# Designing a minibinder for a Clostridiaceae universal stress protein

The target is a universal stress protein from Clostridiaceae.

Target sequence: MKKILIAYDGSKYANKALFKGSEIAEKFGSDLKILYVIDDTPYRKGLIEADAAFQKLKEAVLEKSQEILEKGLKNLENFSGKIDSAIEFGHPAHKIIDVAEKEEMDLIVMSNRGLGSFQKVMLGSVSHKVLSHSKVPVLIVK

Starting binder: MSEALELLAFLFGLEAEPPAPPEEFEDEDDDEPYVEFQYPATSKDGERYEIVVYYNPEYGNFLIVLLDPDKDVVAVFGYSFDLDQ

Co-folded model of the target and the binder:
Amino acid sequence: MKKILIAYDGSKYANKALFKGSEIAEKFGSDLKILYVIDDTPYRKGLIEADAAFQKLKEAVLEKSQEILEKGLKNLENFSGKIDSAIEFGHPAHKIIDVAEKEEMDLIVMSNRGLGSFQKVMLGSVSHKVLSHSKVPVLIVK
Amino acid sequence: MSEALELLAFLFGLEAEPPAPPEEFEDEDDDEPYVEFQYPATSKDGERYEIVVYYNPEYGNFLIVLLDPDKDVVAVFGYSFDLDQ
């Protein structure tokens, strides 16, 4: 296990993915990549994607996302391995799967607010899609 | 599968016991989820967890589910079980 991808969105539940992912990486001597995906589906449904107001909105969302990511990365200041990070625009599940495959990640770590009952696991739409379509192993933590 | 079990046991400080008989699902549909294996596991602090290998047709594969002592799902591990890839 050489490279671990952590999907992060700044929620308190996403911090659990940071901590569990870093525990795995310390155990195996793995490098980490922290990926924050900005879901741009709502913006793409607009009629005027090239509009200056739309571009200003994207810049504001990116700036806020950078602040959120930086806060999350402070939780990893004691991690002994290599940490890379990225912010991407796109469909979150698609982007997570694409990055994991193209960068040859060995594990995807994600988090959910809840995981359902013993007899029926229930995941959010992003986690469900990643788990169903990823060729890279996926760990989802609560 | 064994790598996933070792990973979960490591993350939660667990020692897995021999498999228990699977819990039966009494639902009527051929596509119903079912438990394939169930592994009791105990933490260093004596807390009782369970590792459950669980088939769910929505995901088209097996999931490995970790239950805490309160029977809450705290982790789900998934990957292709097509070991001939």
């Amino acid at each position: 296990m050489k490279k671990i991808l952590i999907a992060y969105d700044g929620s308190k539940y996403a911090n659990k993915a940071l901590f569990k992912g870093s525990e795995i990486a310390e155990k195996f001597g793995s490098d980490l990549k922290i990926l924050y995906v900005i879901d741009d589906t709502p913006y793409r449904k607009g009629l005027i994607e090239a509009d200056a107001a739309f571009q200003k909105l994207k810049e504001a969302v990116l700036e806020k996302s950078q602040e959120i990511l930086e806060k999350g990365l402070k939780n990893l200041e004691n991690f002994s391995g290599k940490i890379d990070s990225a912010i991407e625009f796109g469909h979150p599940a698609h982007k997570i799967i694409d990055v994991a495959e193209k960068e040859e990640m060995d594990l995807i770590v994600m988090s959910n607010r809840g995981l359902g009952s013993f007899q029926k696991v229930m995941l959010g739409s992003v986690s469900h899609k990643v788990l169903s379509h990823s060729k890279v192993p996926v760990l989802i933590v609560k | 599968m064994s790598e996933a079990l070792e990973l979960l046991a490591f993350l939660f400080g667990l020692e897995a016991e021999p498999p228990a008989p699977p819990e039966e699902f009494e639902d009527e549909d051929d596509d119903e989820p079912y438990v394939e294996f169930q592994y009791p596991a105990t933490s260093k602090d004596g807390e009782r967890y369970e590792i459950v290998v669980y088939y769910n047709p929505e995901y088209g594969n097996f999931l490995i589910v970790l239950l805490d002592p309160d029977k809450d799902v705290v982790a789900v591990f998934g990957y292709s079980f097509d070991l001939d890839q």

All structures and outcomes here come from computed models of the interface, not from measurements.

## The fourth strand and its neighbors

Round 1 changes the binder's F to H at position 10, V to I at 73, A to V at 75 and V to L at 76. Helix residue F10 rests against target E23 and K27, and loop residue V73 against target L115 through S117. In the fourth strand, A75 grazes the target, while V76 contacts target L115 and hydrogen-bonds to target I140. The variant scores far below the reference, the starting binder. Its placement is too uncertain to suggest a cause.

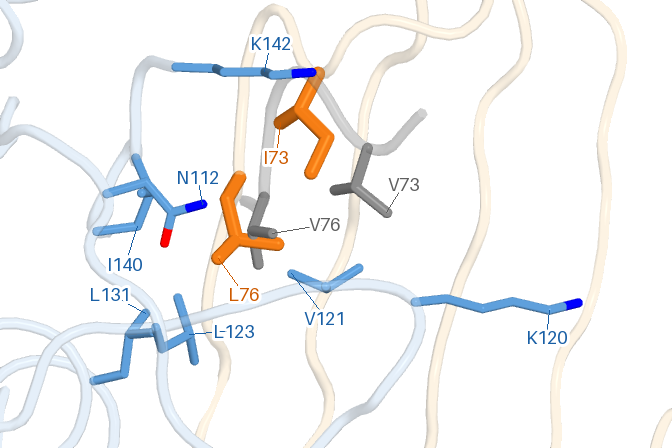
V to L at 76 and V to I at 73 near target L123 and I140, with old side chains gray, new ones orange and target residues blue. These views use one predicted model apiece and draw its polar contacts as dashes; the description keeps to bonds found in a majority of the models.

Round 2 tries F to E at position 10, F to L at 12, Y to R at 54 and F to Y at 77. F12 brushes target K20, Y54 meets target V121, and F77 covers target L107, P137 and L139. Predicted binding is greatly reduced, with no reliable binding mode. Added polarity at greasy contacts may contribute.

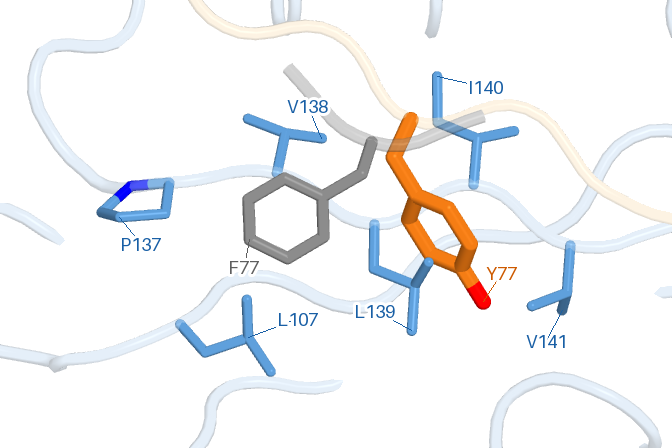
F to Y at 77, laid onto the reference pose, near target L107, P137 and L139.

Round 3 combines L to F at position 8, E to D at 58, V to E at 76 and F to W at 77. L8 skims target L139, and E58 skims target H128 and S132. These edits are expected to hurt badly. The pose is unresolved, though a charge facing a hydrophobic surface at 76 is a suspect.

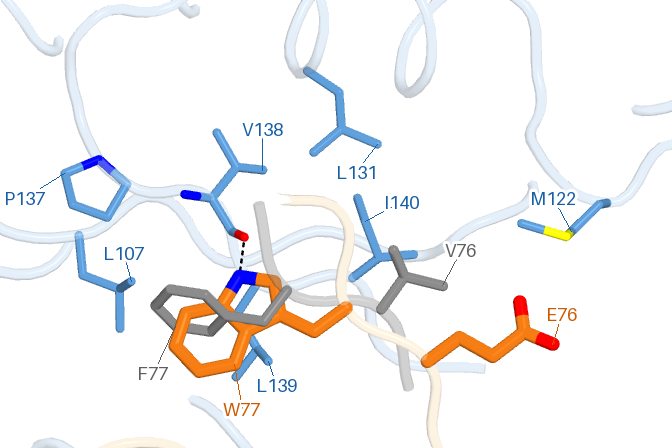
F to W at 77 and V to E at 76 near target L139 and I140.

Round 4 makes F to S at position 25, a loop site without steady target contact, and A to Y at 75, beside target L139 through V141. It scores below the reference and docks uncertainly. Tyrosine might crowd the strand pairing.

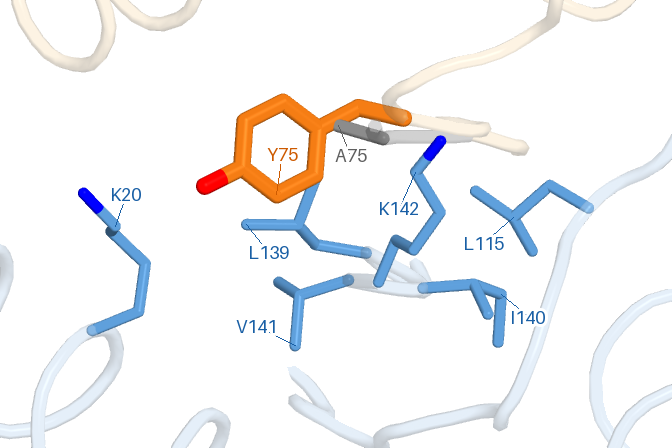
A to Y at 75 near target L139, I140 and V141.

## The helix and the sheet face

Round 5 brings F to Y at position 10 and L to M at 67, where the third strand meets target F118. Predicted binding is essentially unchanged. Both replacements keep their partners, as suits conservative swaps, and the reference stays.

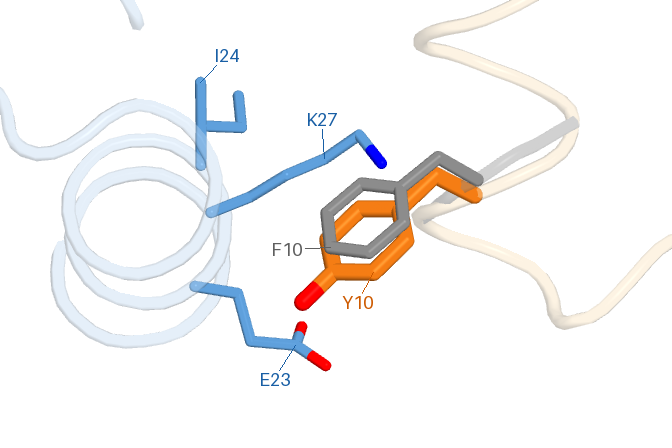
F to Y at 10 beside target E23 and K27.

Round 6 has L to I at position 8, Y to H at 59, D to L at 72 and V to Y at 74. Loop residue Y59 lies against target L123, H128 and L131. D72 grazes target K142, to which V74 makes a backbone hydrogen bond. The result falls far below the reference, without a dependable pose to explain why.

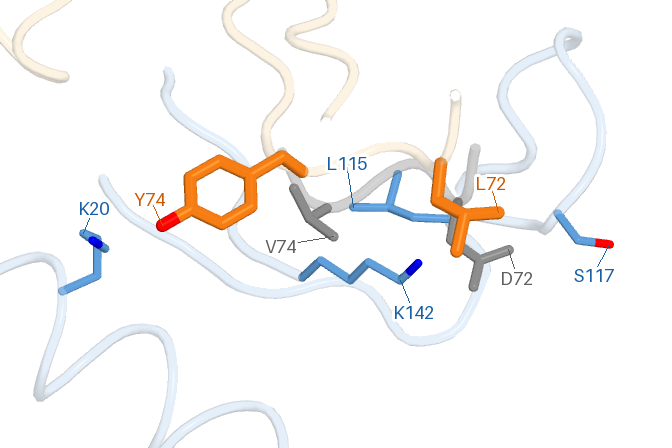
V to Y at 74 and D to L at 72 near target K142.

Round 7 pairs L to M at position 11, against target I24, with V to L at 65, a third-strand site just reaching target V121. Predicted binding is greatly improved, and this becomes the reference. M11 adds target L139, L65 engages target F118 and V121, and F10 gains a hydrogen bond to target K27. Longer hydrophobic side chains probably fill spare room, though the edits' shares cannot be separated.

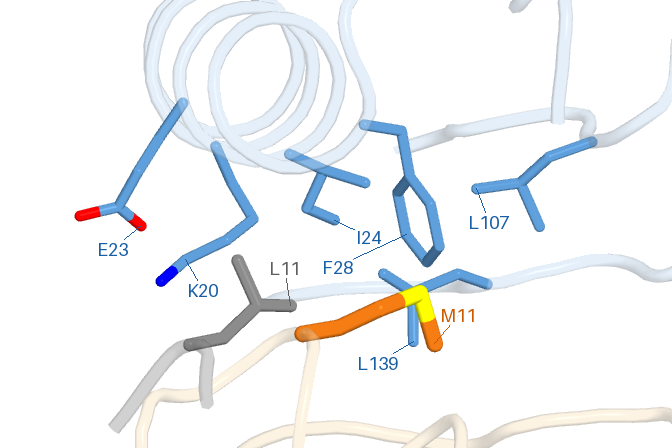
L to M at 11 near target I24 and L139.

Round 8 changes L to F at position 8, D to N at 29, V to I at 76 and S to P at 80. D29 has no steady target contact, and loop residue S80 only brushes target K135. The design scores above the reference and replaces it. I76 now reaches target L123 as well as L115, and P80 nestles against target K135 through P137. M11 trades target L139 for a hydrogen bond to target K20. Better filling at 76 and a stiffer loop are plausible reasons, since F8 and N29 gain no contacts.

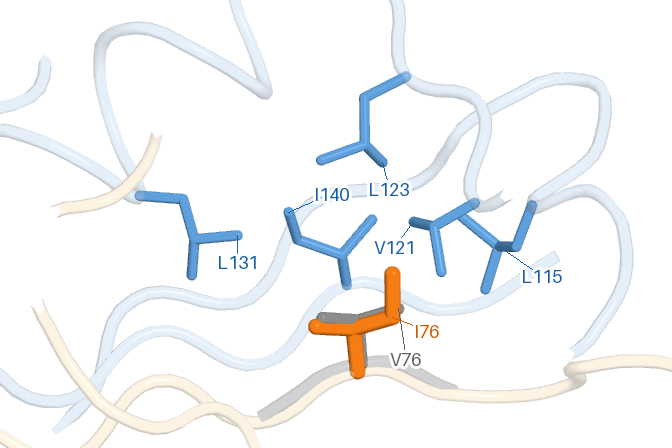
V to I at 76 near target L115, L123 and I140.

Round 9 makes G to N at position 13, just past the helix near target K27, and L to N at 63, a third-strand contact with target L131. Predicted binding drops sharply. N13 hydrogen-bonds to target K27, but M11 loses its own bond there, and N63 hardly reaches target L131. The new bond apparently cannot offset those losses.

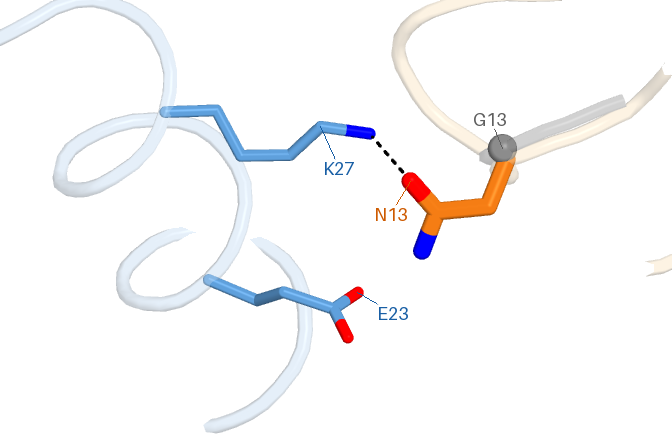
G to N at 13 near target E23 and K27.

Round 10 tries F to E at position 10, now against target K27 and F28, and E to A at 26, without steady target contact. It scores level with the reference, which stays. E10 keeps the backbone-mediated bond to target K27 and still touches F28, suggesting the ring is dispensable.

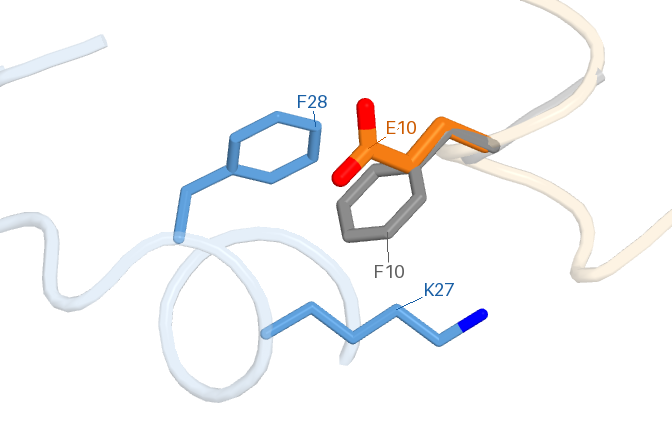
F to E at 10 beside target K27 and F28.

Round 11 combines F to Y at position 8, M to E at 11, E to D at 58 and K to S at 71. M11 contacts target I24 and bonds to K20 and K27, E58 bonds to target S132, and K71 skims target F118. The set is expected to hurt considerably. E11 forms a salt bridge with target K20 but sits near the like-charged target E23, and D58 switches to target H128. Repulsion and a charge against target I24 may outweigh the bridge.

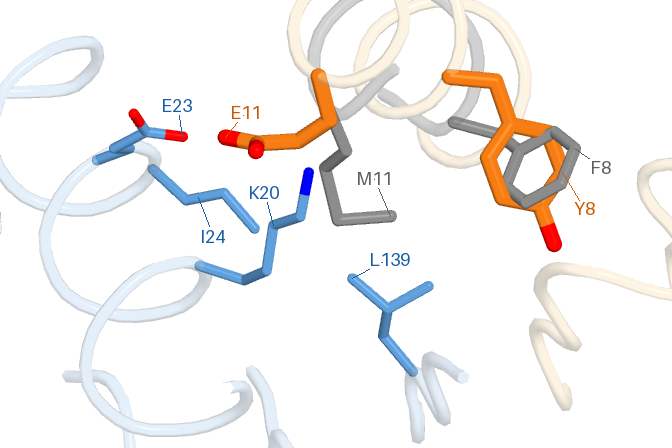
M to E at 11 and F to Y at 8, with the old binder laid onto the new pose, near target K20, E23, I24 and L139.

## The loops and the strand pairing

Round 12 makes G to Y at position 13 and Y to E at 79, a loop contact with target P137. It lands far below the reference. Y13 gains target E23 and K27, and E79 keeps P137, but binder V35 leaves target F118 and Y59 leaves target L123. M11 again loses its bond to target K27, hinting that a side chain at 13 displaces the helix.

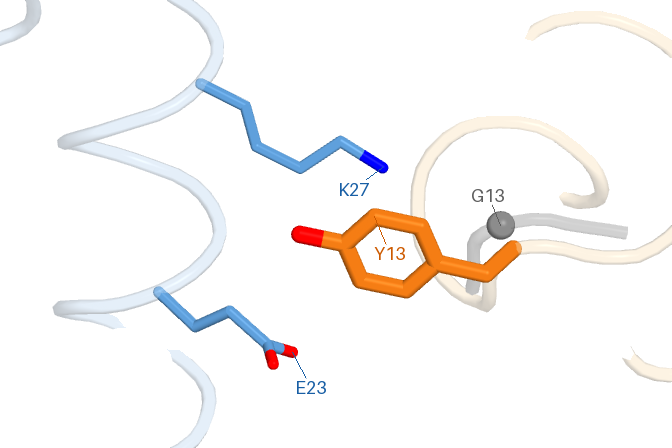
G to Y at 13 near target E23 and K27.

Round 13 has G to W at position 13, V to L at 73, I to L at 76 and F to Y at 77. V73 now also bonds to the backbone of target G116. Predicted binding is much reduced. W13 bonds to target E23, but round 12's contact losses recur. L73 loses target G116, and L76 swings from target L115 and L123 toward L131. Branching close to the backbone may fit 73 and 76 better, though W13 confounds this.

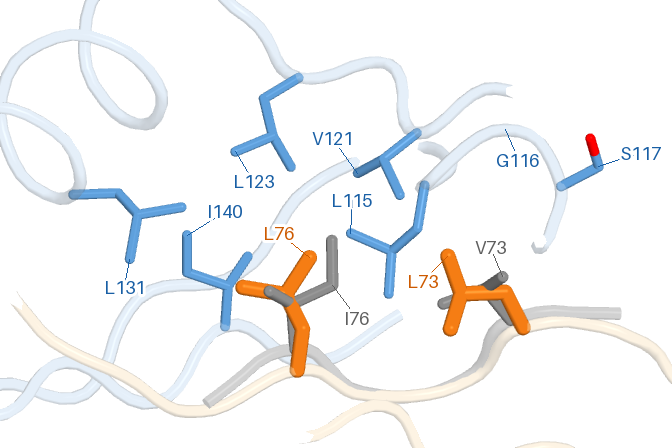
I to L at 76 and V to L at 73 near target L115, G116, L123 and L131.

Round 14 changes F to V at position 10, L to A at 63, L to M at 67 and Y to F at 79. It scores below the reference. V10 keeps target F28 and M67 keeps F118, but A63 loses target L131 and F79 loosens from P137. Since 10 and 67 have tolerated changes, the latter two edits are likelier causes.

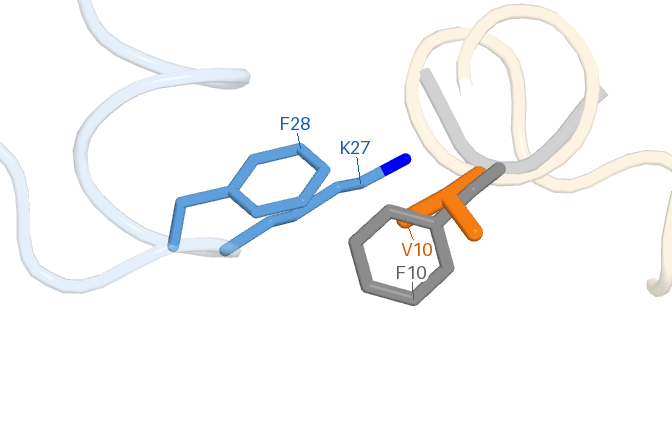
F to V at 10 beside target K27 and F28.

## The hydrophobic patches

Round 15 pairs F to S at position 12, now against target K20 and L139, with V to F at 52, a second-strand contact with target F118. This is expected to hurt greatly. S12 gives up target L139, and F52 keeps F118, while Y59 loses target L131. Serine probably leaves a gap, and F52 may crowd the sheet face.

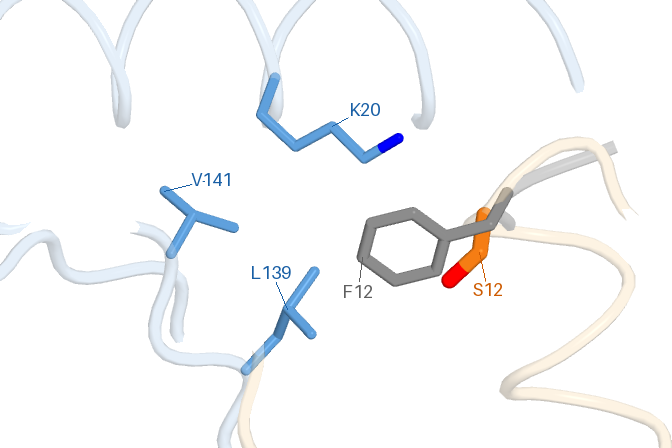
F to S at 12 near target K20 and L139.

Round 16 tries L to Y at position 7, F to R at 12, Y to E at 59 and A to P at 75. Helix residue L7 touches target M1 and F28. The variant scores far below the reference and has no trustworthy placement. Two aromatic contacts become charged, and proline could disrupt the pairing strand.

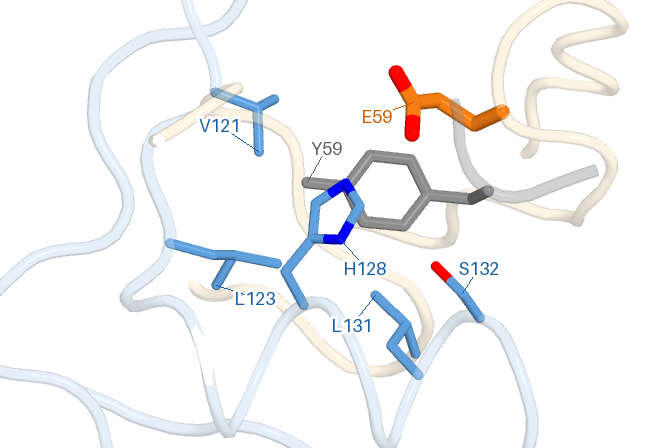
Y to E at 59, laid onto the reference pose, near target L123, H128 and L131.

Round 17 makes F to V at position 10 and I to R at 76, against target L115 and L123. Predicted binding falls steeply. R76 keeps the backbone bond to target I140 but loses both leucines. The binder shifts, pulling V35 and L67 off target F118. Arginine in this greasy pocket is the likelier cause.

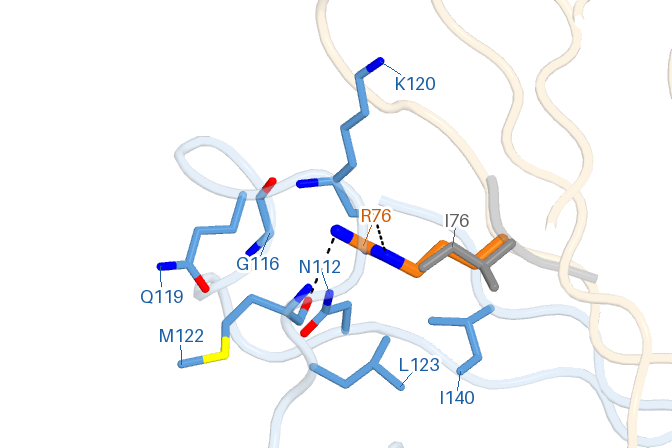
I to R at 76 near target L123 and I140.

Round 18 changes Y to N at position 54, against target V121, and P to G at 80, against target K135 through P137. Predicted binding is reduced. N54 loses steady contact, G80 swaps its packing for a backbone bond to target L131, and Y59 leaves target L123 and H128. Both smaller residues likely cover too little surface.

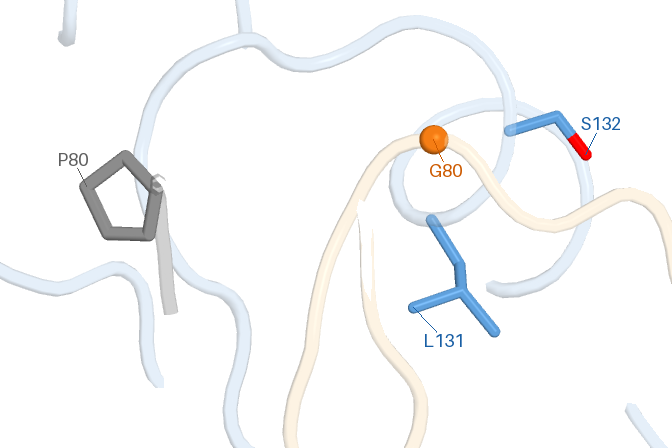
P to G at 80, with the old binder laid onto the new pose, near target L131 and S132.

## What the target wants

The best design comes from round 8 and scores far above the start, with a confidently modelled interface. It carries F8, M11, N29, L65, I76 and P80.

Final binder: MSEALELFAFMFGLEAEPPAPPEEFEDENDDEPYVEFQYPATSKDGERYEIVVYYNPEYGNFLILLLDPDKDVVAIFGYPFDLDQ

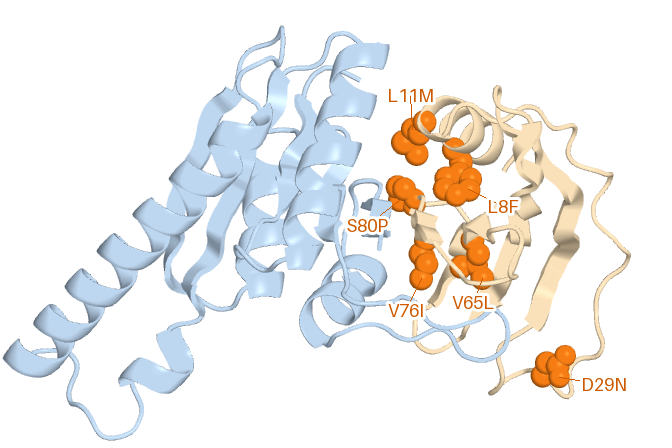
The final complex, with the target pale blue, the binder pale orange and side chains changed from the start as orange spheres.

The predictions favor a binder strand at 74 through 78 that pairs with target V138, I140 and K142, flanked by hydrophobic contacts. They favor small alanine at 75, isoleucine at 76, phenylalanine at 77, and Y79 and P80 over target P137. Binder V35, V52, Y54, L65, L67 and V73 cover the target's L115 to V121 loop, while Y59 and L63 cover target L131. On the helix, methionine at 11 and phenylalanine at 12 suit target I24 and L139, and position 10 is permissive.

The models disfavor charges at 11 or 76, small or polar replacements at 12, 54 and 63, and the larger residues tried at 13. Because edits always come in groups, these individual preferences remain inferences.